# Nanobody substitutions at the interface with an aldehyde-activating protein

The target was an aldehyde-activating protein from Alphaproteobacteria.

Target sequence: MSEVTHRGSCNCGQVRFEIEGKLGKFGFCHCTTCRKASGTAFTANASVKRARVRFLTGEEAISRYESSPGVFRCFCSNCGSPIYKEKAEMPDTIRIRLGILDTPVGAKPLAHAFWGEKADWYDLKGDMPAYEDWAPVLKDEVEE

Starting nanobody (VHH), numbered sequentially along the chain: EVQLVESGGGLVQAGGSLRLSCVASGIKSHSKMQAWYRQPPGNERDWVATIHGGSTNLADSVKGRFTVSRDNAKNTLYLQMNSLEPEDTATYYCWDARSNIWGQGTLVTVSS

Here is the predicted structure of the unmutated complex.
Amino acid sequence: MSEVTHRGSCNCGQVRFEIEGKLGKFGFCHCTTCRKASGTAFTANASVKRARVRFLTGEEAISRYESSPGVFRCFCSNCGSPIYKEKAEMPDTIRIRLGILDTPVGAKPLAHAFWGEKADWYDLKGDMPAYEDWAPVLKDEVEE
Amino acid sequence: EVQLVESGGGLVQAGGSLRLSCVASGIKSHSKMQAWYRQPPGNERDWVATIHGGSTNLADSVKGRFTVSRDNAKNTLYLQMNSLEPEDTATYYCWDARSNIWGQGTLVTVSS
């Protein structure tokens, strides 16, 4: 059983939540949909079991946008902060946006996914593996 | 304590229809997300449908034939199954996201 509790919030503070336990494996997704959803060069999300997430306030303020069939981008309706992504076919799992966490993440990114779609304006340096589609190490593994 | 009870399963001929119900009890606050799964004999459990808020999504294999809905006043989740095929034979389970609880399942058998 993990002793870690993560906390996160949207920019306006209406949405606040806790996550029990360690965050799952994560990396950077460079696909076009992810870049448009974040408004930046890539997204970073941690997969967690939905049961581990407790909204302290503001769950009702979260709006959902179906960006592709069965894939929803969820954000604060007041300030626009992205909160998480969910897939209808994996309803027990959500992908929390790392940028809204108020506690240290405590882990390093493992890989780049969808590298061929990366933004042309941001030059990432380093030796992380880069994959043309989903990275094998990032396949929907979720810490219990 | 939250409990989910499925009902409405049974034997039906191909082309027929069934409506499954899942009644939730012991829920302290309104769950906004629930799903249906099914487990064909000898196979893994498969996702069938999700309802979250006002949005519904169905697996490709049942799209156009099945509909998922919820009656919040009765705290009941429904799966309307039309144009049933033998491949739809399975035990059907409902799942509640907030409680992370499964029902015991209801068997649907579709004969040719």

All structures and binding outcomes described here were computed, and none was measured.

## The CDR loops

Trial 1 applied Lys32Asn/Ser55Ile/Asn57Tyr/Ala97Glu to the starting design, and predicted binding was much weaker. In the parent (the best design so far), Ser55 lay against target Phe72, while Asn57 hydrogen-bonded to target Glu66 and touched Ala88. Lys32 and Ala97 only grazed target Glu60 and Arg50, respectively. The variant could not be placed reliably on the target. Larger side chains at 55 and 57 may have crowded CDR2, but no single substitution could be blamed.

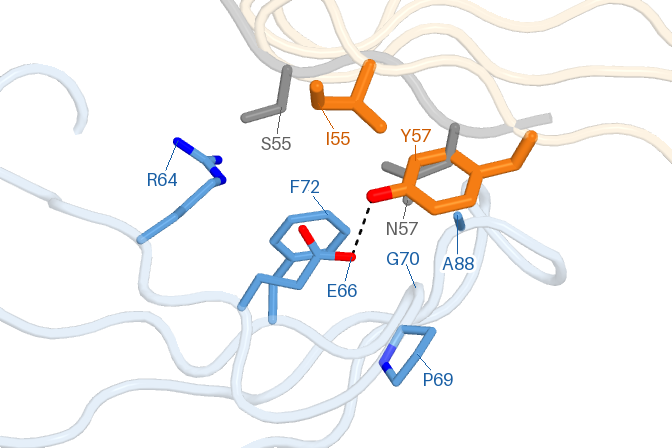
Asn57Tyr and Ser55Ile near target Glu66, Phe72 and Ala88, with old side chains in gray, new ones in orange and target residues in blue. Only one of the repeated predictions is pictured each time, with dashes for its possible hydrogen bonds; only those that persist from model to model count as bonds in the text.

In trial 2, Lys28Asp was predicted to improve binding. Neither the lysine nor the aspartate made a consistent contact with the target from this CDR1 position, so the contacts did not explain the gain. The substitution was carried forward into the new parent.

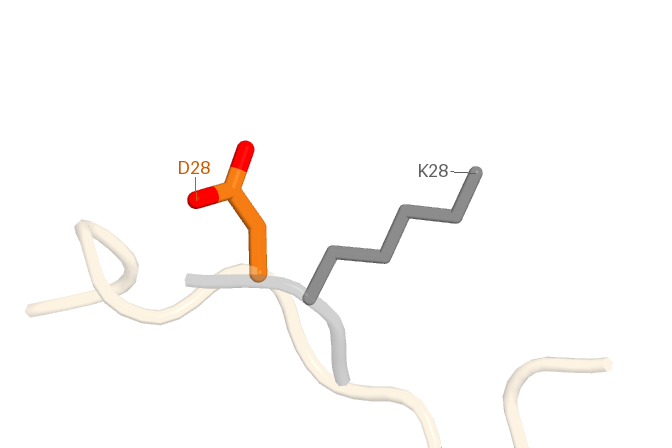
Lys28Asp, with the old binder laid onto the new pose and no target residue close enough to be drawn.

## Residues facing target Ala88, Glu59 and Pro91

Thr50Val, in trial 3, was strongly disfavored by the calculation. The binder's Thr50, in CDR2, rested on target Ala88 and hydrogen-bonded to its backbone, whereas the valine variant had no dependable pose. Valine has nearly the shape of threonine, with a methyl in place of the hydroxyl, so the result suggested that the hydrogen bond mattered and that shape alone was insufficient.

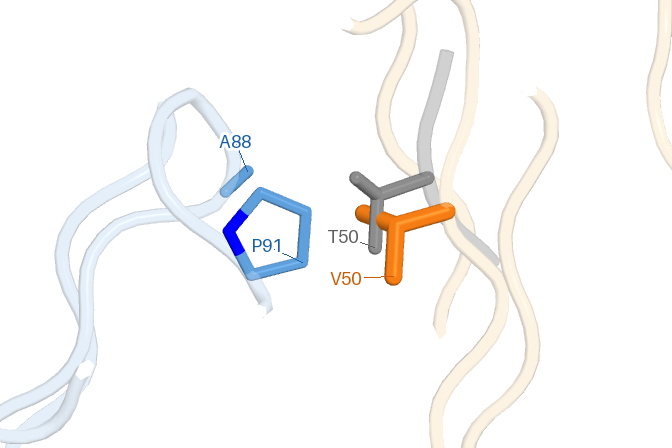
Thr50Val beside target Ala88 and Pro91.

Trial 4 tested Arg98Trp in CDR3 and gave a large predicted loss. Arg98 had formed a salt bridge with target Glu59, which a neutral indole cannot reproduce. The variant's placement was uncertain, and with the rest of this parent unchanged, tryptophan apparently found nothing to make up for the charge pair.

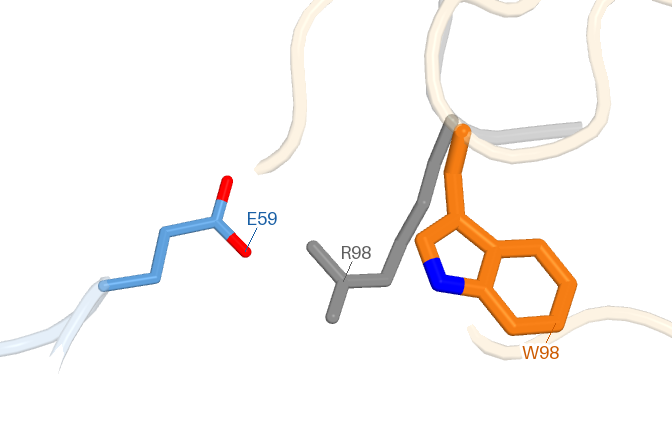
Arg98Trp near target Glu59.

In trial 5, Met33Phe was expected to hurt binding considerably. Met33, in CDR1, had nestled against target Arg50 and Pro91, and no reliable complex emerged with phenylalanine. Both side chains are hydrophobic, but methionine can bend around its neighbors, and a rigid ring may have been unable to follow the same surface.

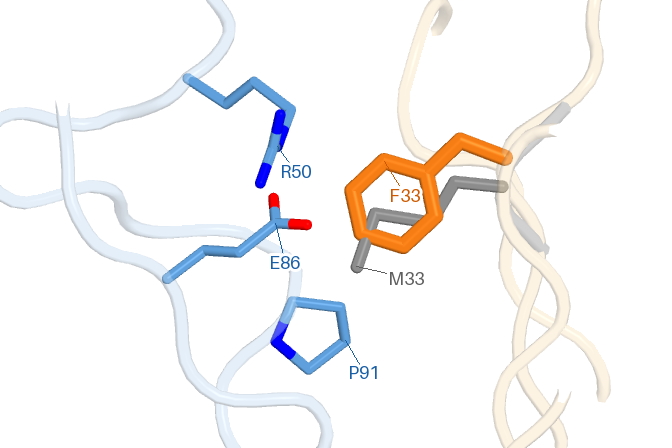
Met33Phe among target Arg50, Glu86 and Pro91.

Trial 6 combined Thr50Pro/Ser55Tyr/Trp95Phe/Ala97Thr, and predicted binding fell sharply. The binder residues replaced were Thr50, bonded to the target's Ala88 backbone; Ser55, against target Phe72; Trp95, lying on target Pro91 and Asp92; and Ala97, just reaching target Arg50. No convincing pose was found. Proline removed the hydroxyl implicated in trial 3 and phenylalanine offered less surface than tryptophan, but the contributions could not be separated.

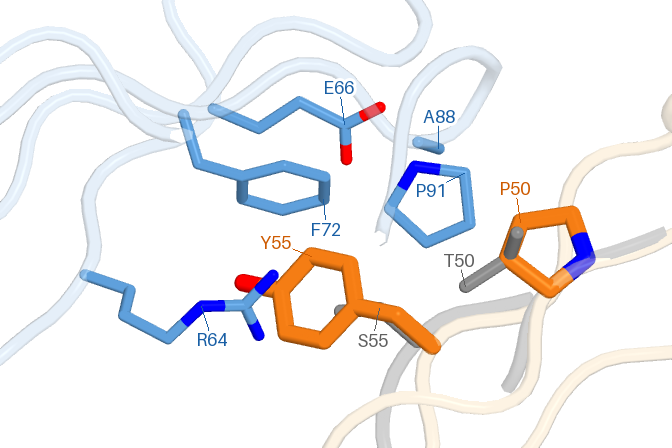
Ser55Tyr and Thr50Pro near target Glu66, Phe72 and Ala88, with the variant laid onto the earlier design's pose.

## CDR3 and the CDR2 loop

Ala97Pro, in trial 7, was predicted to impair binding. Alanine had only brushed target Arg50, whereas proline settled against target Pro91. Elsewhere, the binder's framework Trp47 lost its contact with that same Pro91, and the binder's Asn100 lost target Ala51. Proline restricts the backbone and may have reshaped CDR3 enough to cost more than its own contact supplied.

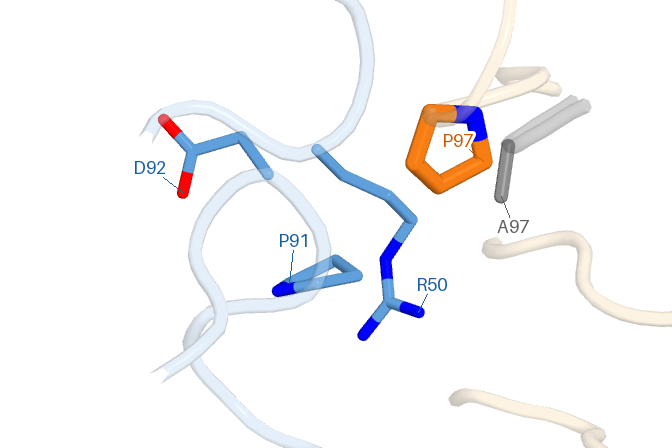
Ala97Pro near target Arg50, Pro91 and Asp92.

In trial 8, Gly53Arg was disfavored by the calculation. The binder's Gly53 had no persistent target contact, and the arginine added a hydrogen bond to the backbone of target Ile62. The contacts therefore did not account for the result. Possibly the CDR2 turn needed the freedom of glycine, or fixing a long charged side chain cost more than the bond returned.

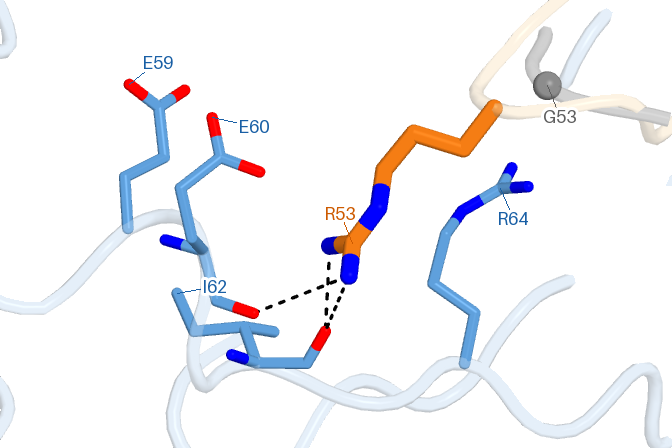
Gly53Arg near target Glu59, Glu60, Ile62 and Arg64.

Trial 9 made the single substitution Asn57Ala, for which predicted binding was far weaker. In this parent, the binder's Asn57 leaned on target Ala88; its hydrogen bond to Glu66 in the starting model was no longer evident. With alanine, the pose became unreliable. Shortening the side chain may have removed support that CDR2 needed with the neighbors it then had.

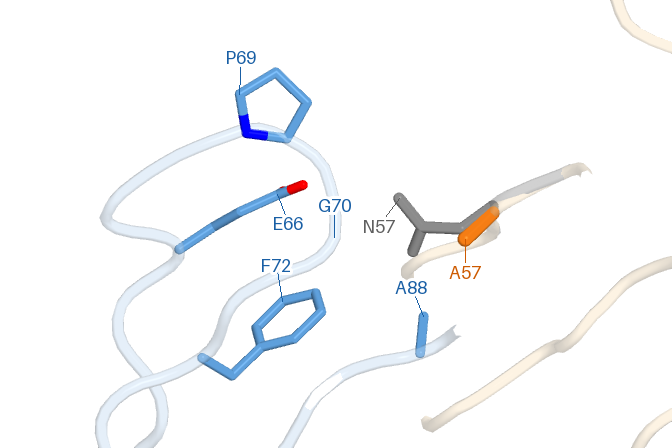
Asn57Ala near target Glu66, Phe72 and Ala88, with the variant laid onto the earlier design's pose.

Trial 10, Thr50Asp/Ser55Thr/Asn57Thr/Asn100His, produced a large predicted loss. In the parent, Thr50 and Asn57 both met target Ala88, Ser55 met target Phe72, and Asn100 met target Ala51. The variant did not dock with any certainty. Aspartate at binder position 50 would put a charge against the target backbone where a neutral hydroxyl had served, a plausible cause that this combination did not isolate.

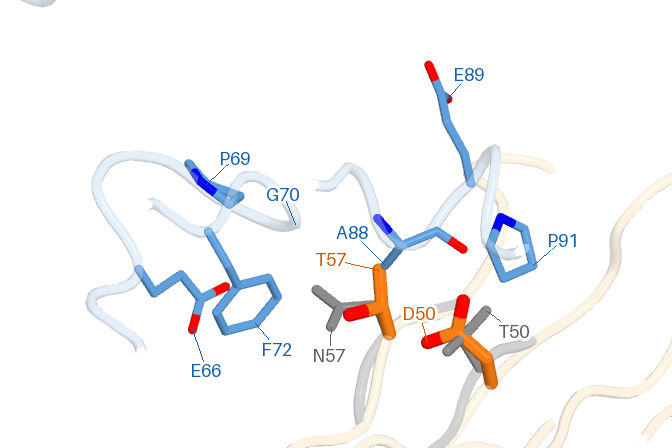
Asn57Thr and Thr50Asp near target Glu66, Ala88 and Glu89, with the variant laid onto the earlier design's pose.

## Binder positions 33 and 52

In trial 11, Met33Trp was predicted to impair binding severely. The methionine's contacts with target Arg50 and Pro91 gave way to an ill-defined complex. Tryptophan is bulkier than the phenylalanine of trial 5 and similarly rigid, which strengthened the inference that an aromatic ring fitted this site poorly.

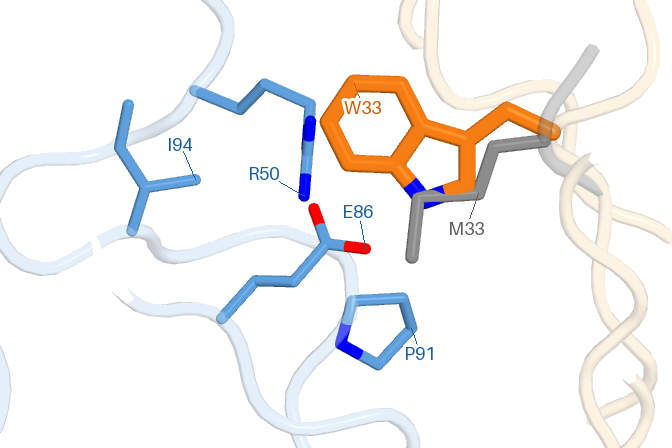
Met33Trp near target Arg50, Glu86, Pro91 and Ile94, with the variant laid onto the earlier design's pose.

His52Asp, in trial 12, was expected to hurt binding greatly. The binder's His52 had rested against target Arg64, hydrogen-bonded to it through both backbone and side chain, and also bonded to target Glu86. The aspartate variant yielded no trustworthy pose. Although a carboxylate could in principle pair with Arg64, it would also lie near the negative Glu86 and offer little nonpolar surface, either of which may have counted against it.

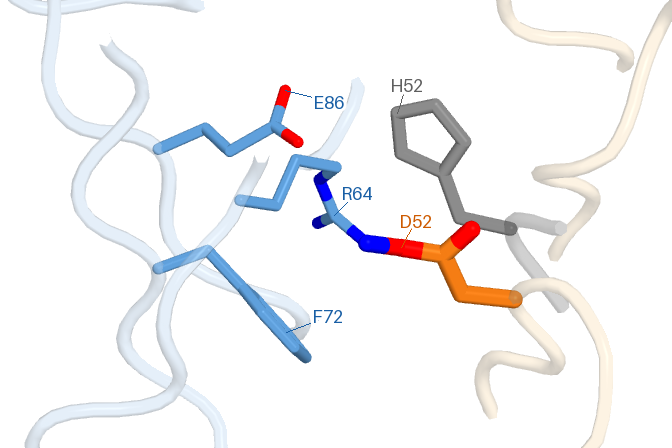
His52Asp near target Arg64, Phe72 and Glu86.

Trial 13 introduced Met33Gly, and the calculation strongly disfavored it. Glycine left no side chain to meet target Arg50 and Pro91, and the binder could not be positioned reliably. Taken with the two aromatic variants, this suggested that position 33 had to fill a limited space with a flexible, nonpolar group.

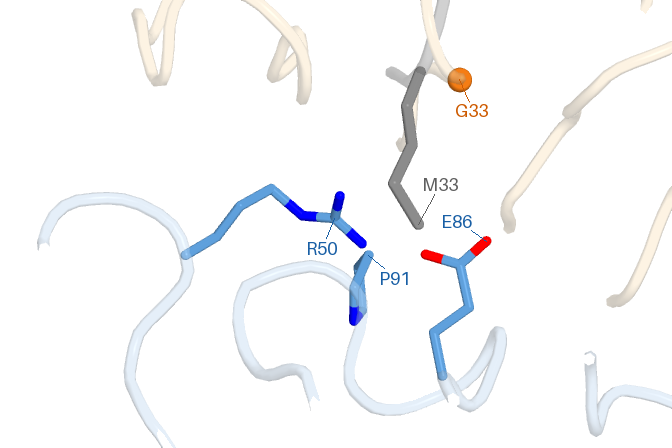
Met33Gly near target Arg50, Glu86 and Pro91.

## CDR2 together with position 98

In trial 14, His30Ser/His52Tyr/Asn57Ser/Arg98Asp gave much weaker predicted binding. The binder's His30 had no regular target contact, but the other substitutions replaced His52 at target Arg64 and Glu86, Asn57 at target Ala88, and Arg98 at target Glu59. The pose was unresolved. Aspartate at 98 would turn a salt bridge into a meeting of like charges, though its share of the loss remained unknown.

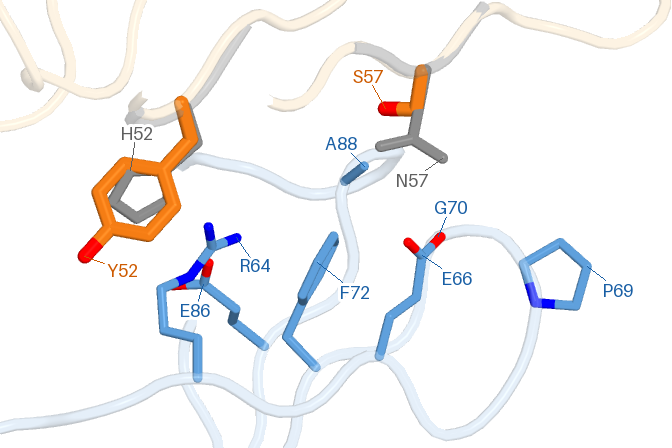
His52Tyr and Asn57Ser near target Arg64, Glu66, Glu86 and Ala88, with the variant laid onto the earlier design's pose.

Trial 15 combined His52Val/Ser55Thr/Asn57Ala/Arg98Trp, and predicted binding was stronger. The variant, which adopted a shifted pose, became the parent. In CDR2, Val52 gave up the histidine's hydrogen bonds and lay against target Arg64 and Phe72. Thr55 kept the serine's contact with Phe72 and added a hydrogen bond to target Glu66, while Ala57 touched target Glu89 as well as Ala88. In CDR3, Trp98 exchanged the salt bridge for broad contact with target Phe55, Gly58, Glu59 and Ile62, a partly hydrophobic surface suited to a large flat ring.

The shift also affected unchanged binder residues. Lys32 came against target Glu59, Met33 moved from target Arg50 to Glu86, and Trp95 reached Arg50, while Trp47 lost both its contact with target Ala88 and its hydrogen bond to that backbone.

Asn57Ala and Arg98Trp had each caused a large predicted loss alone, so their effects depended on context. One interpretation was that the smaller Val52 and Ala57 let the binder settle where Trp98 could reach its patch, with Thr55 supplying a polar link. No substitution could be credited individually.

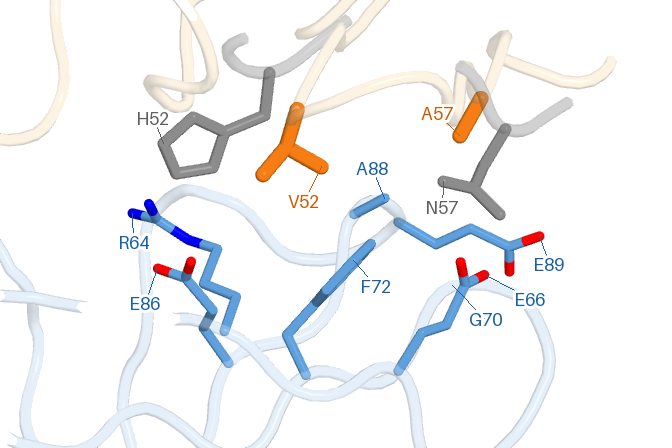
His52Val and Asn57Ala near target Arg64, Phe72, Glu86, Ala88 and Glu89.

## CDR1 and CDR3 around target Glu59

Lys32Gly, in trial 16, brought a predicted gain and was carried forward. The binder's Lys32 had lain against target Glu59, whereas glycine only skimmed target Arg64. The binder's Asp28 now met Glu59 and hydrogen-bonded to it through its own backbone, while Val52 lost contact with target Arg64. Removing the lysine may have given CDR1 the room or flexibility to approach differently. The new contacts apparently outweighed the closeness of two negative side chains.

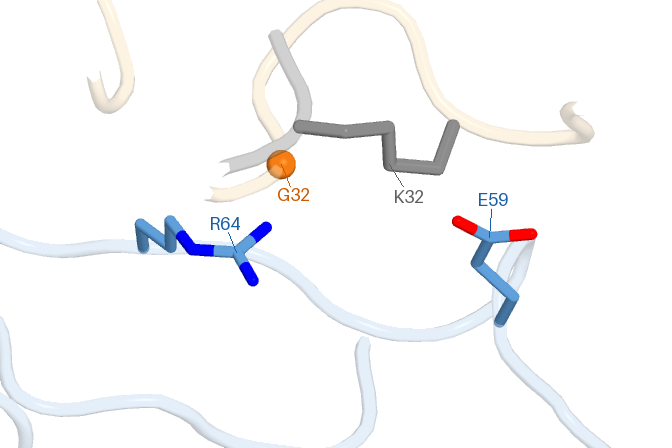
Lys32Gly near target Glu59 and Arg64.

In trial 17, Trp98Asn was predicted to impair binding markedly. Asparagine retained contact with target Glu59 but no longer reached Phe55, Gly58 or Ile62, and the binder's Asp28 also came away from Glu59. This single substitution indicated that the large ring was important in the shifted pose, probably both for covering nonpolar surface and for keeping CDR1 near the target.

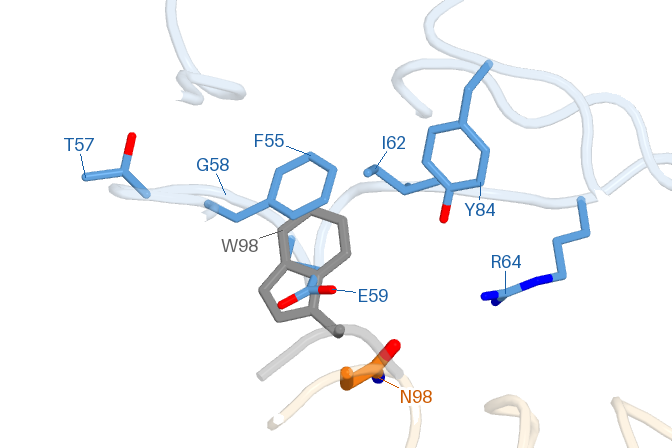
Trp98Asn near target Phe55, Gly58, Glu59 and Ile62.

Trial 18 tested Asn100Lys, which was expected to hurt binding. The binder's Asn100 had only a marginal contact with target Ala51, whereas lysine hydrogen-bonded to the backbone of target Val53. Binder Ala35 gained contact with target Pro91 and Val52 regained target Arg64, but Asp28 lost its interactions with target Glu59. The new bond may have drawn the binder away from the CDR1 arrangement seen in trial 16.

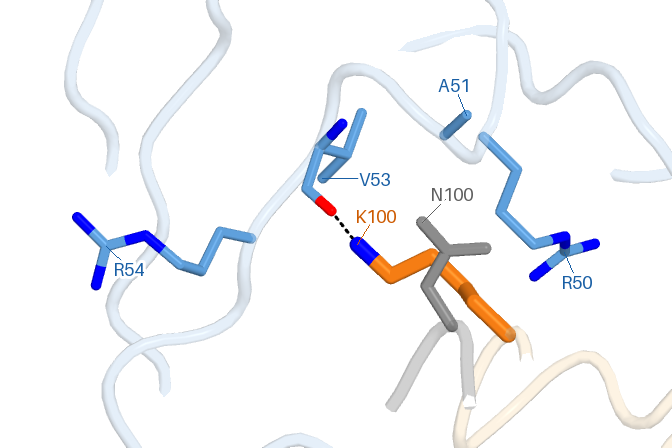
Asn100Lys near target Arg50, Ala51, Val53 and Arg54.

## The interface as a whole

The best design was that of trial 16, carrying Lys28Asp/Lys32Gly/His52Val/Ser55Thr/Asn57Ala/Arg98Trp. Its predicted binding was far stronger than that of the starting nanobody, and its interface was modelled with confidence.

Final sequence: EVQLVESGGGLVQAGGSLRLSCVASGIDSHSGMQAWYRQPPGNERDWVATIVGGTTALADSVKGRFTVSRDNAKNTLYLQMNSLEPEDTATYYCWDAWSNIWGQGTLVTVSS

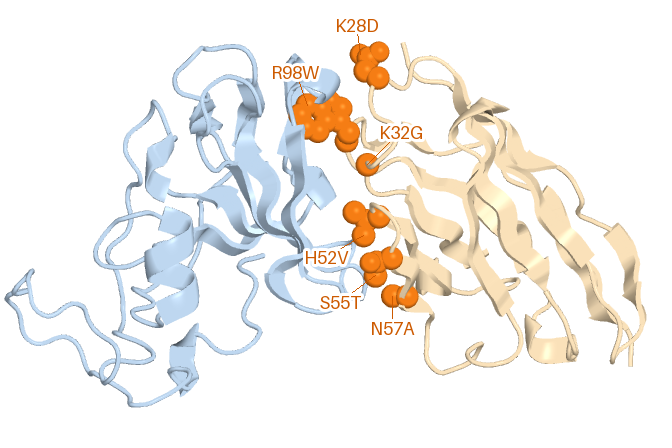
The final complex, with the target in pale blue, the binder in pale orange and the side chains that differ from the start as orange spheres.

The predictions favored a large aromatic side chain at binder position 98, covering target Phe55, Gly58, Glu59 and Ile62. They did so in combination with a compact CDR2: Val52 against target Phe72 and Ala88, Thr55 hydrogen-bonded to target Glu66, and Ala57 against target Ala88 and Glu89. These residues are best treated as a set.

Two original binder residues were favored over every replacement tried: Thr50, whose hydroxyl appeared to anchor the target's Ala88 backbone, and the flexible, nonpolar Met33, against target Glu86 and Pro91. Binder Trp47 and Trp95 also flanked Pro91, and Tyr37 hydrogen-bonded to target Asp92, although none of these was tested alone. In CDR1, glycine was preferred to lysine at 32, with Asp28 and Ser29 meeting target Glu59 despite the negative charges of binder Asp28 and Asp96 nearby.

The calculations argued against aromatic rings or glycine at binder position 33, loss of the hydroxyl at 50, aspartate at 52, proline at 97 and a small polar residue at 98. They also disfavored long basic side chains at 53 and 100, where an added hydrogen bond to the target backbone still came with weaker predicted binding.